Mutations in a minibinder against a bdelloid SGNH hydrolase-type esterase domain-containing protein

The binder covers a surface made of a β-strand, a neighboring helix and nearby loops. The target is an SGNH hydrolase-type esterase domain-containing protein from Bdelloidea, and the sequence used may be a single domain of it. In the 66-residue starting design, the first strand pairs with the target strand and the first helix lies along the target helix. All structures and binding outcomes here are computed, and none is measured.

Target sequence: MSVVLPWTKIYAVPYVDFISVGNKIPYEAESHKILEAINNAVRNAAAEAKIGFIDSVIPAFLGHEMYSADPYADGLDNLKNVFHPNQKGYEMIGKVVAAYIKLH

Starting binder sequence: QIIIFFPIPEPPDSPEARAQNEKNAKIMLRAVREELKKAGFDDADKLELILIFVDLDGVAFVFSLN

The two are predicted to dock like this:
Amino acid sequence: MSVVLPWTKIYAVPYVDFISVGNKIPYEAESHKILEAINNAVRNAAAEAKIGFIDSVIPAFLGHEMYSADPYADGLDNLKNVFHPNQKGYEMIGKVVAAYIKLH
Amino acid sequence: QIIIFFPIPEPPDSPEARAQNEKNAKIMLRAVREELKKAGFDDADKLELILIFVDLDGVAFVFSLN
């Protein structure tokens, strides 16, 4: 990833907070903290590499965690895509990414 | 080229993992095209998925205007 052609733009998307809310799984609070630490590390690495970190994806997923009423991420009920954005999630990410690319 | 990197650990390479990543990348591509068209970028439909790159740190979807 560090070798980039001058006409190529690289963007990093945050690891979306797929972790449920309301004590639906063990170690929920700890898992949220680990995810936050990962995103801080990715944000810092992106800044060092001078690539865009699309922070706005994080608030777009608030309230859409796995096992929520309207999830944007898959939990254990879809092992093929577990802990990844689902169709609604990738649709939302696409909208946010397009807006970011337009500006940056 | 536009490279979108997701820092999500991926399973070992397999036909099933490749199929899922391709499905996800196409969903995202459609949404990006739609939003760019709304913004007046007439060339949005020329944007294509050309490569999916997987390593231990995550997955990259590579899009290019054709």

Mutations are always in the binder, and target residues are identified as such. Each variant is built on the best design so far and compared with it.

1. N24S changes a first-helix asparagine that hydrogen-bonds to target N81 and packs against target Y90. In this binder, the mutation is predicted to reduce binding sharply. The variant has no reliable pose, but serine is probably too short to reach both partners. N24 stays.

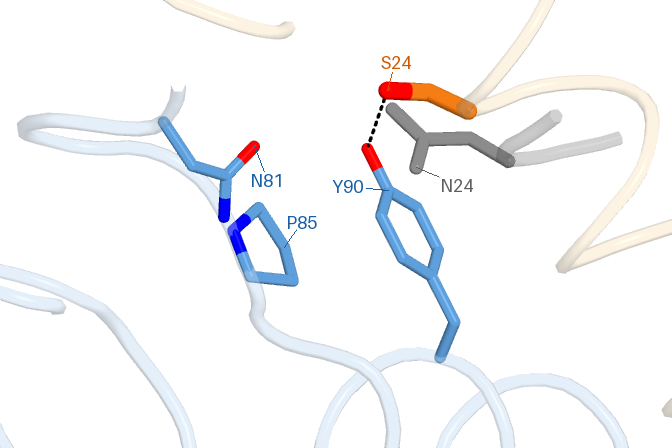
N24S near target N81, P85 and Y90; in all close-ups the old side chain is gray, the new one orange and target residues blue. Here and below, any dashes link polar atoms that lie close in one sampled model; the text goes by what most predictions agree on, which may be fewer bonds.

2. I4Y replaces a first-strand isoleucine that rests against target Y11. The computed verdict is detrimental, and I4 is kept. The model cannot place this variant with confidence; a long aromatic side chain may fit poorly between the target's strand and helix.

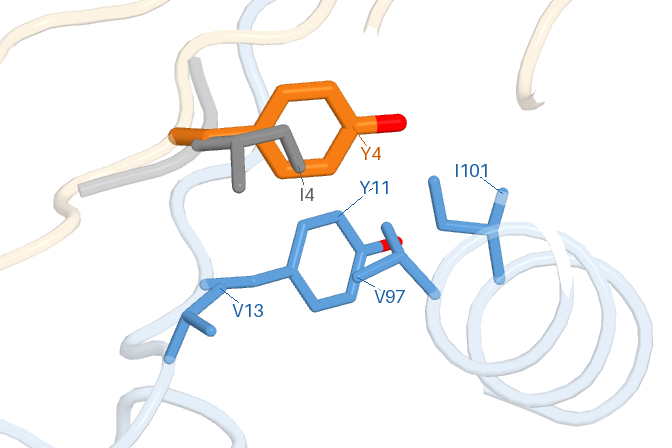
I4Y with target Y11, V13, V97 and I101.

3. I3Y alters the preceding residue, which touches target T8 and I10 and forms backbone hydrogen bonds with target K9 and Y11. The modeling suggests looser binding, so I3 remains. No dependable pose emerges, though a compact, β-branched side chain plausibly suits this paired strand better than a bulky ring.

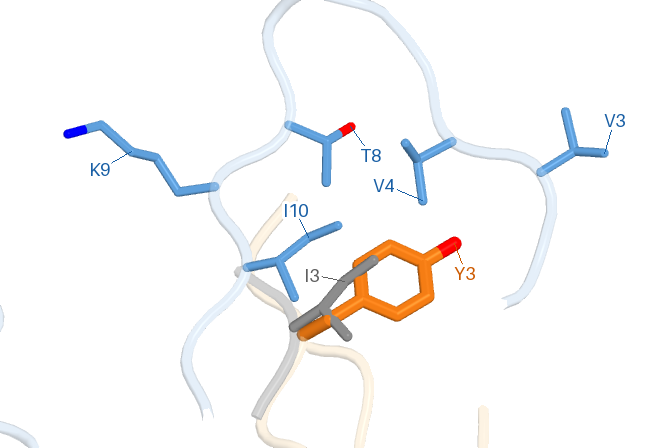
I3Y with target V3, V4, T8, K9 and I10.

4. F61L exchanges a third-strand phenylalanine that contacts target Y90. Predicted binding falls steeply, and the mutation is discarded. The bound arrangement is uncertain. Leucine is still hydrophobic, so the missing ring may matter, either against the tyrosine or within the binder's own core.

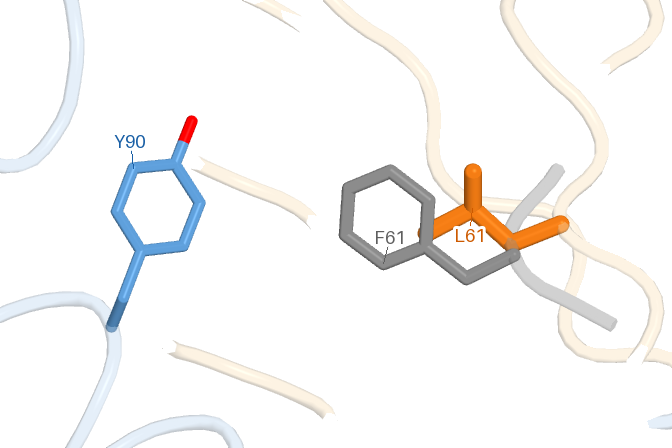
F61L beside target Y90.

5. Q20K replaces a first-helix glutamine that touches and hydrogen-bonds to target N81. The prediction is strongly unfavorable, and Q20 stays. Without a trustworthy pose the cause is tentative: lysine cannot accept a hydrogen bond as the amide can, and it brings positive charge near target K80.

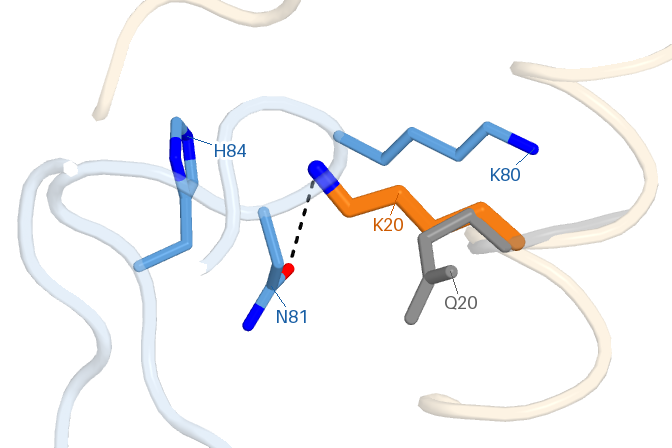
Q20K with target K80, N81 and H84.

6. R30E reverses the charge of a first-helix residue that forms a salt bridge with target E91. The model points to weaker binding, so R30 is retained. It gives no settled pose, but replacing an attractive pair with two neighboring acids is a likely cause.

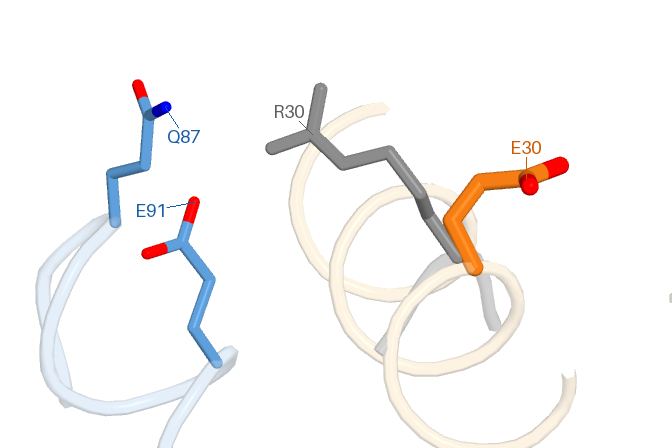
R30E with target Q87 and E91.

7. I3E+I4W changes two first-strand residues: I3 pairs with the target strand and touches target T8 and I10, while I4 touches target Y11. Together, the mutations are predicted to reduce binding greatly, and neither is kept. The variant cannot be placed reliably. Charge beside a hydrophobic contact and excess bulk are both plausible causes, and their effects cannot be separated.

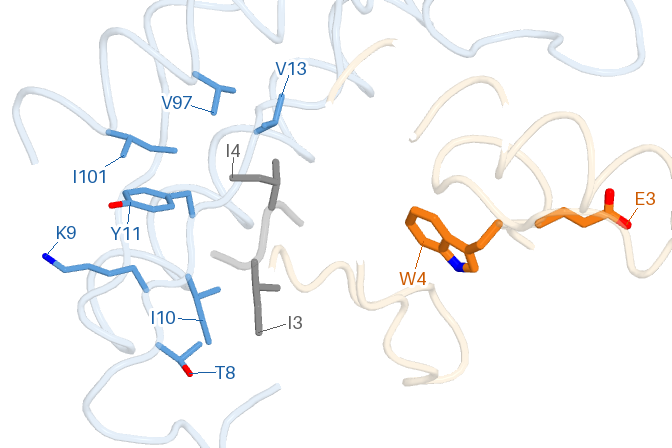
I3E+I4W, laid onto the earlier design's pose, with target T8, K9, I10, Y11, V13, V97 and I101.

8. Q1L changes the N-terminal residue, which lies against target T8 and makes a backbone hydrogen bond to target K9. The computed effect is inconsequential, and Q1 remains. Leucine keeps both contacts and adds a backbone bond to target W7. Because the pairing uses main-chain atoms, a flexible side chain of similar size can probably stand in.

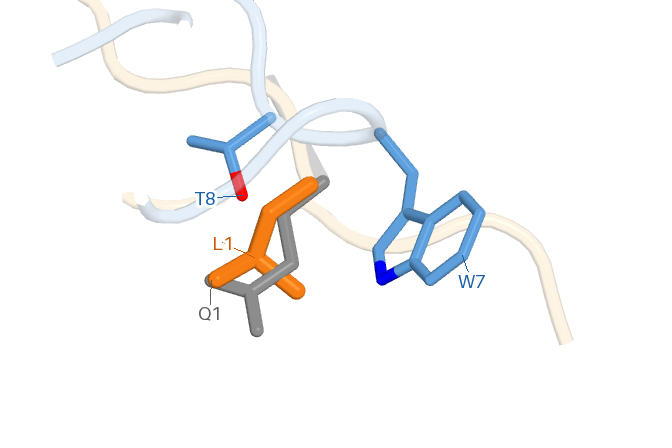
Q1L with target W7 and T8.

9. V32T alters a first-helix valine that sits against target G94. The modeled complex suggests tighter binding, and the mutation is carried forward. Threonine keeps that contact, hydrogen-bonds to the backbone of target G94 and also touches target A98. Glycine leaves the helix backbone accessible, which probably rewards a hydroxyl on a valine-sized side chain. Packing also shifts elsewhere, with binder F5 gaining target I10 and binder I4 losing target Y11.

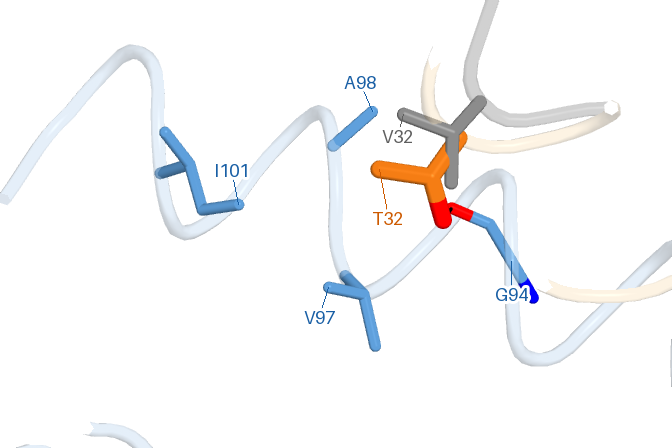
V32T with target G94, V97, A98 and I101.

10. I2W replaces a first-strand isoleucine that packs against target Y11 and I101. In this binder, it is predicted to reduce binding, and I2 stays. Tryptophan keeps both partners and adds target K9, but binder N24 loses its hydrogen bond to target N81 and binder F6 leaves target I93. The large ring may nudge the whole binder out of its preferred position.

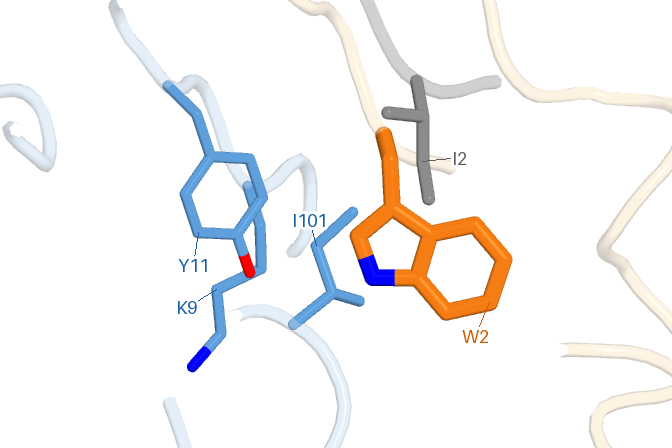
I2W with target K9, Y11 and I101.

11. A31F changes a first-helix alanine that faces target E91 and G94. The computed verdict is highly detrimental, so A31 is kept. Phenylalanine touches target E91 and K95 but not target G94, and binder I27 loses contact with target E91. The helices appear to pass too closely here to admit a ring.

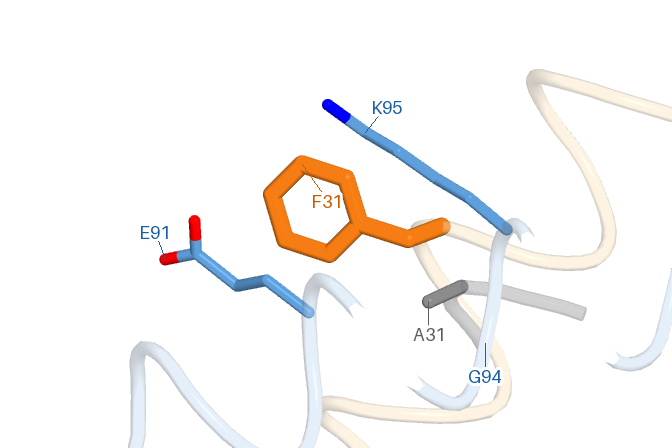
A31F with target E91, G94 and K95.

12. Q1F returns to the N-terminal glutamine, which now touches and hydrogen-bonds to target T8 and pairs through its backbone with target W7 and K9. The modeled complex suggests much looser binding, and the mutation is dropped. Phenylalanine only grazes target W7, T8, K9 and Y11, and the position's hydrogen bonds disappear. Since leucine was tolerated earlier, the rigid ring is a likelier cause than the loss of polarity.

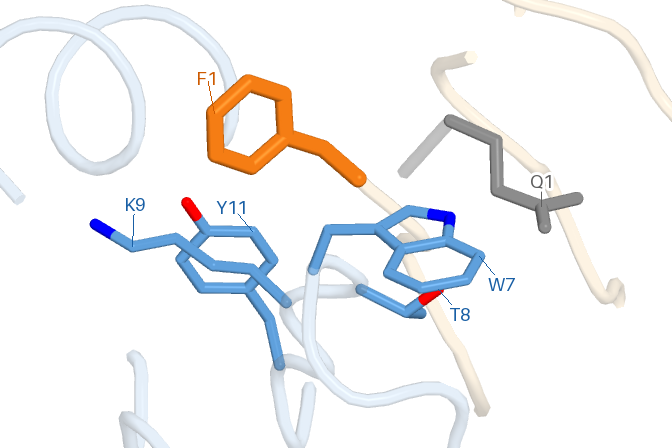
Q1F with target W7, T8, K9 and Y11.

13. E35I replaces a first-helix glutamate that lies against target K95 and A98. Predicted binding drops markedly, and E35 remains. No convincing pose is found. An acid may be favored near the lysine, and β-branched isoleucine may also suit the binder helix less well.

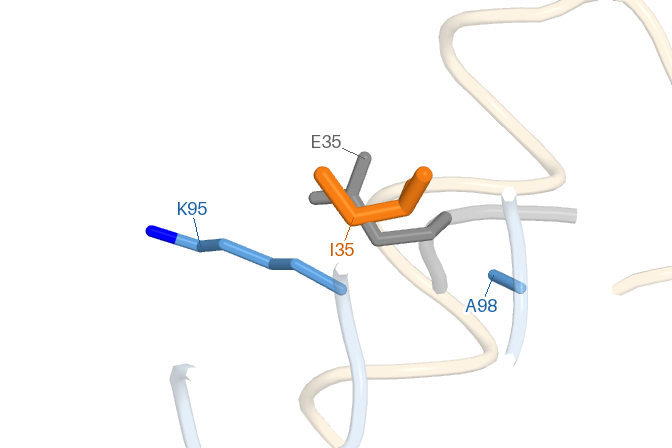
E35I with target K95 and A98.

14. M28R changes a first-helix methionine that packs against target Y90 and I93. The computed effect is severely detrimental, so M28 stays. The pose is unresolved, but arginine would probably bury a charge in a hydrophobic patch that flexible, nonpolar methionine fills well.

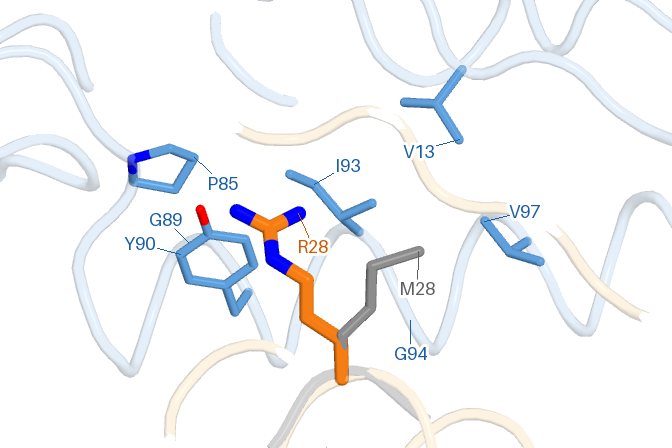
M28R, laid onto the earlier design's pose, with target V13, P85, G89, Y90, I93, G94 and V97.

15. L56R alters a loop leucine that has no consistent contact with the target. The model suggests tighter binding, and the mutation joins V32T in the best design so far. Arginine makes no lasting contact either, so the contacts do not explain the gain.

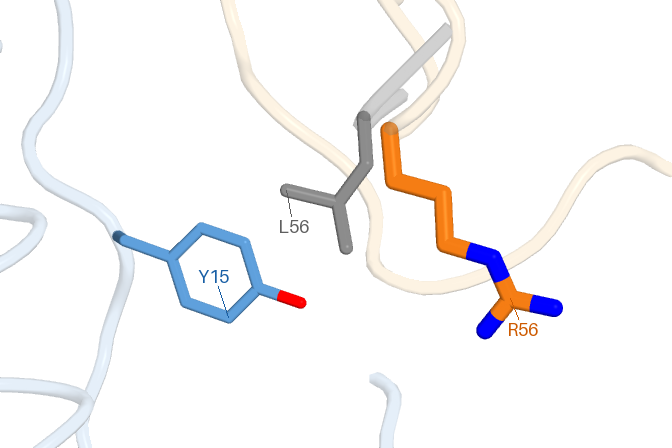
L56R with target Y15.

16. P9F+E10K changes the loop after the first strand, where P9 touches target Y15 and H84 and E10 by now has no persistent partner. The pair is predicted to boost binding, and both are carried forward. F9 packs against target F18, F83 and H84 and hydrogen-bonds through its backbone to target H84, while K10 makes no stable contact. Aromatic packing is a plausible contributor, but neither mutation is tested alone.

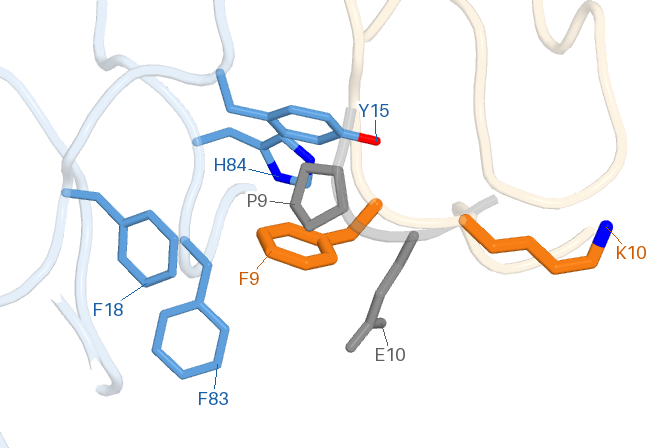
P9F+E10K with target Y15, F18, F83 and H84.

17. F41W replaces a phenylalanine in the loop after the first helix, where it touches target K102. The computed verdict is beneficial, and the mutation is adopted. Tryptophan packs against target I101 instead, perhaps a better hydrophobic partner. Distant changes may also contribute: binder F6 gains target V16, and binder K10 touches target V82 and takes over the backbone bond to target H84 from binder F9.

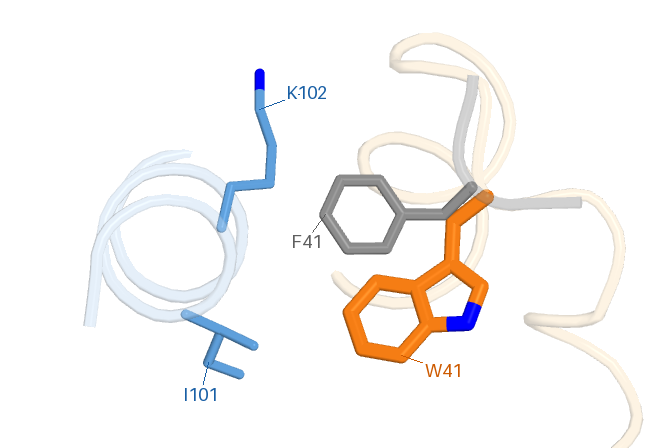
F41W with target I101 and K102.

18. A31S revisits the alanine facing target E91 and G94. The modeled complex suggests looser binding, so A31 stays. Serine keeps both contacts and adds a hydrogen bond to the backbone of target E91, while binder F6, K10 and Q20 lose packing against target V16, V82 and K80, respectively. The new bond may not repay the cost of burying a hydroxyl. Taken with A31F, this suggests a site that prefers a side chain both small and nonpolar.

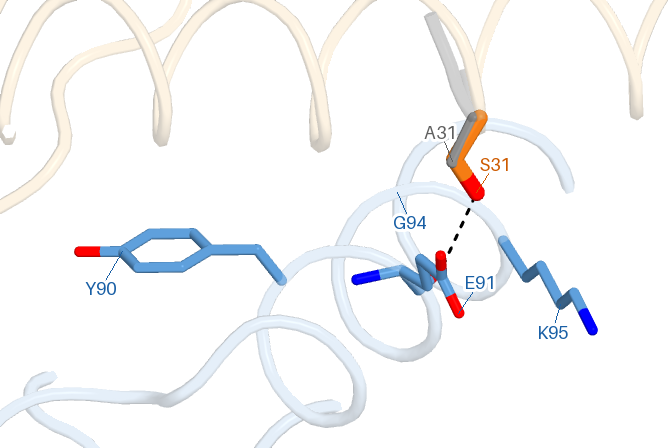
A31S with target Y90, E91, G94 and K95.

The best design overall carries P9F+E10K+V32T+F41W+L56R. It is predicted to bind far better than the starting design, and its interface is modeled with confidence.

Final binder sequence: QIIIFFPIFKPPDSPEARAQNEKNAKIMLRATREELKKAGWDDADKLELILIFVDRDGVAFVFSLN

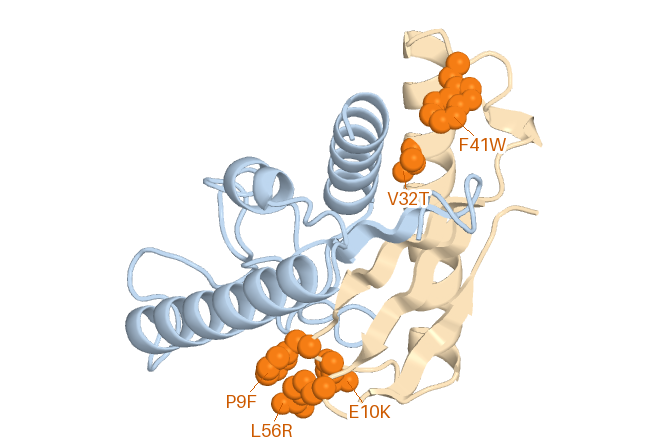
The whole final complex, with the target pale blue, the binder pale orange and the side chains that differ from the start as orange spheres.

The predictions favor a binder whose first strand pairs with the target backbone from W7 to V13. Binder positions 2 to 4 do best with isoleucine among the residues tried, and position 1 accepts glutamine or leucine. Aromatic substitutions at all four positions are disfavored.

Along the target helix, the predictions favor nonpolar methionine at binder position 28 against target Y90 and I93, alanine at 31 and threonine at 32 over target G94, and glutamate at 35 near target K95. The amides of binder Q20 and N24 are preferred beside target N81. Binder R30 and F61 are also worth keeping, although neither holds a steady contact in the final model.

At the edges, the predictions favor tryptophan at binder position 41 against target I101, the binder F9 and K10 pair near target F18, V82 and H84, and, for unexplained reasons, arginine at 56. The changes to avoid are added bulk along the start of the paired strand, a ring or hydroxyl at binder position 31, positive charge at 20 or 28, an acid at 30, and a shorter side chain at 24.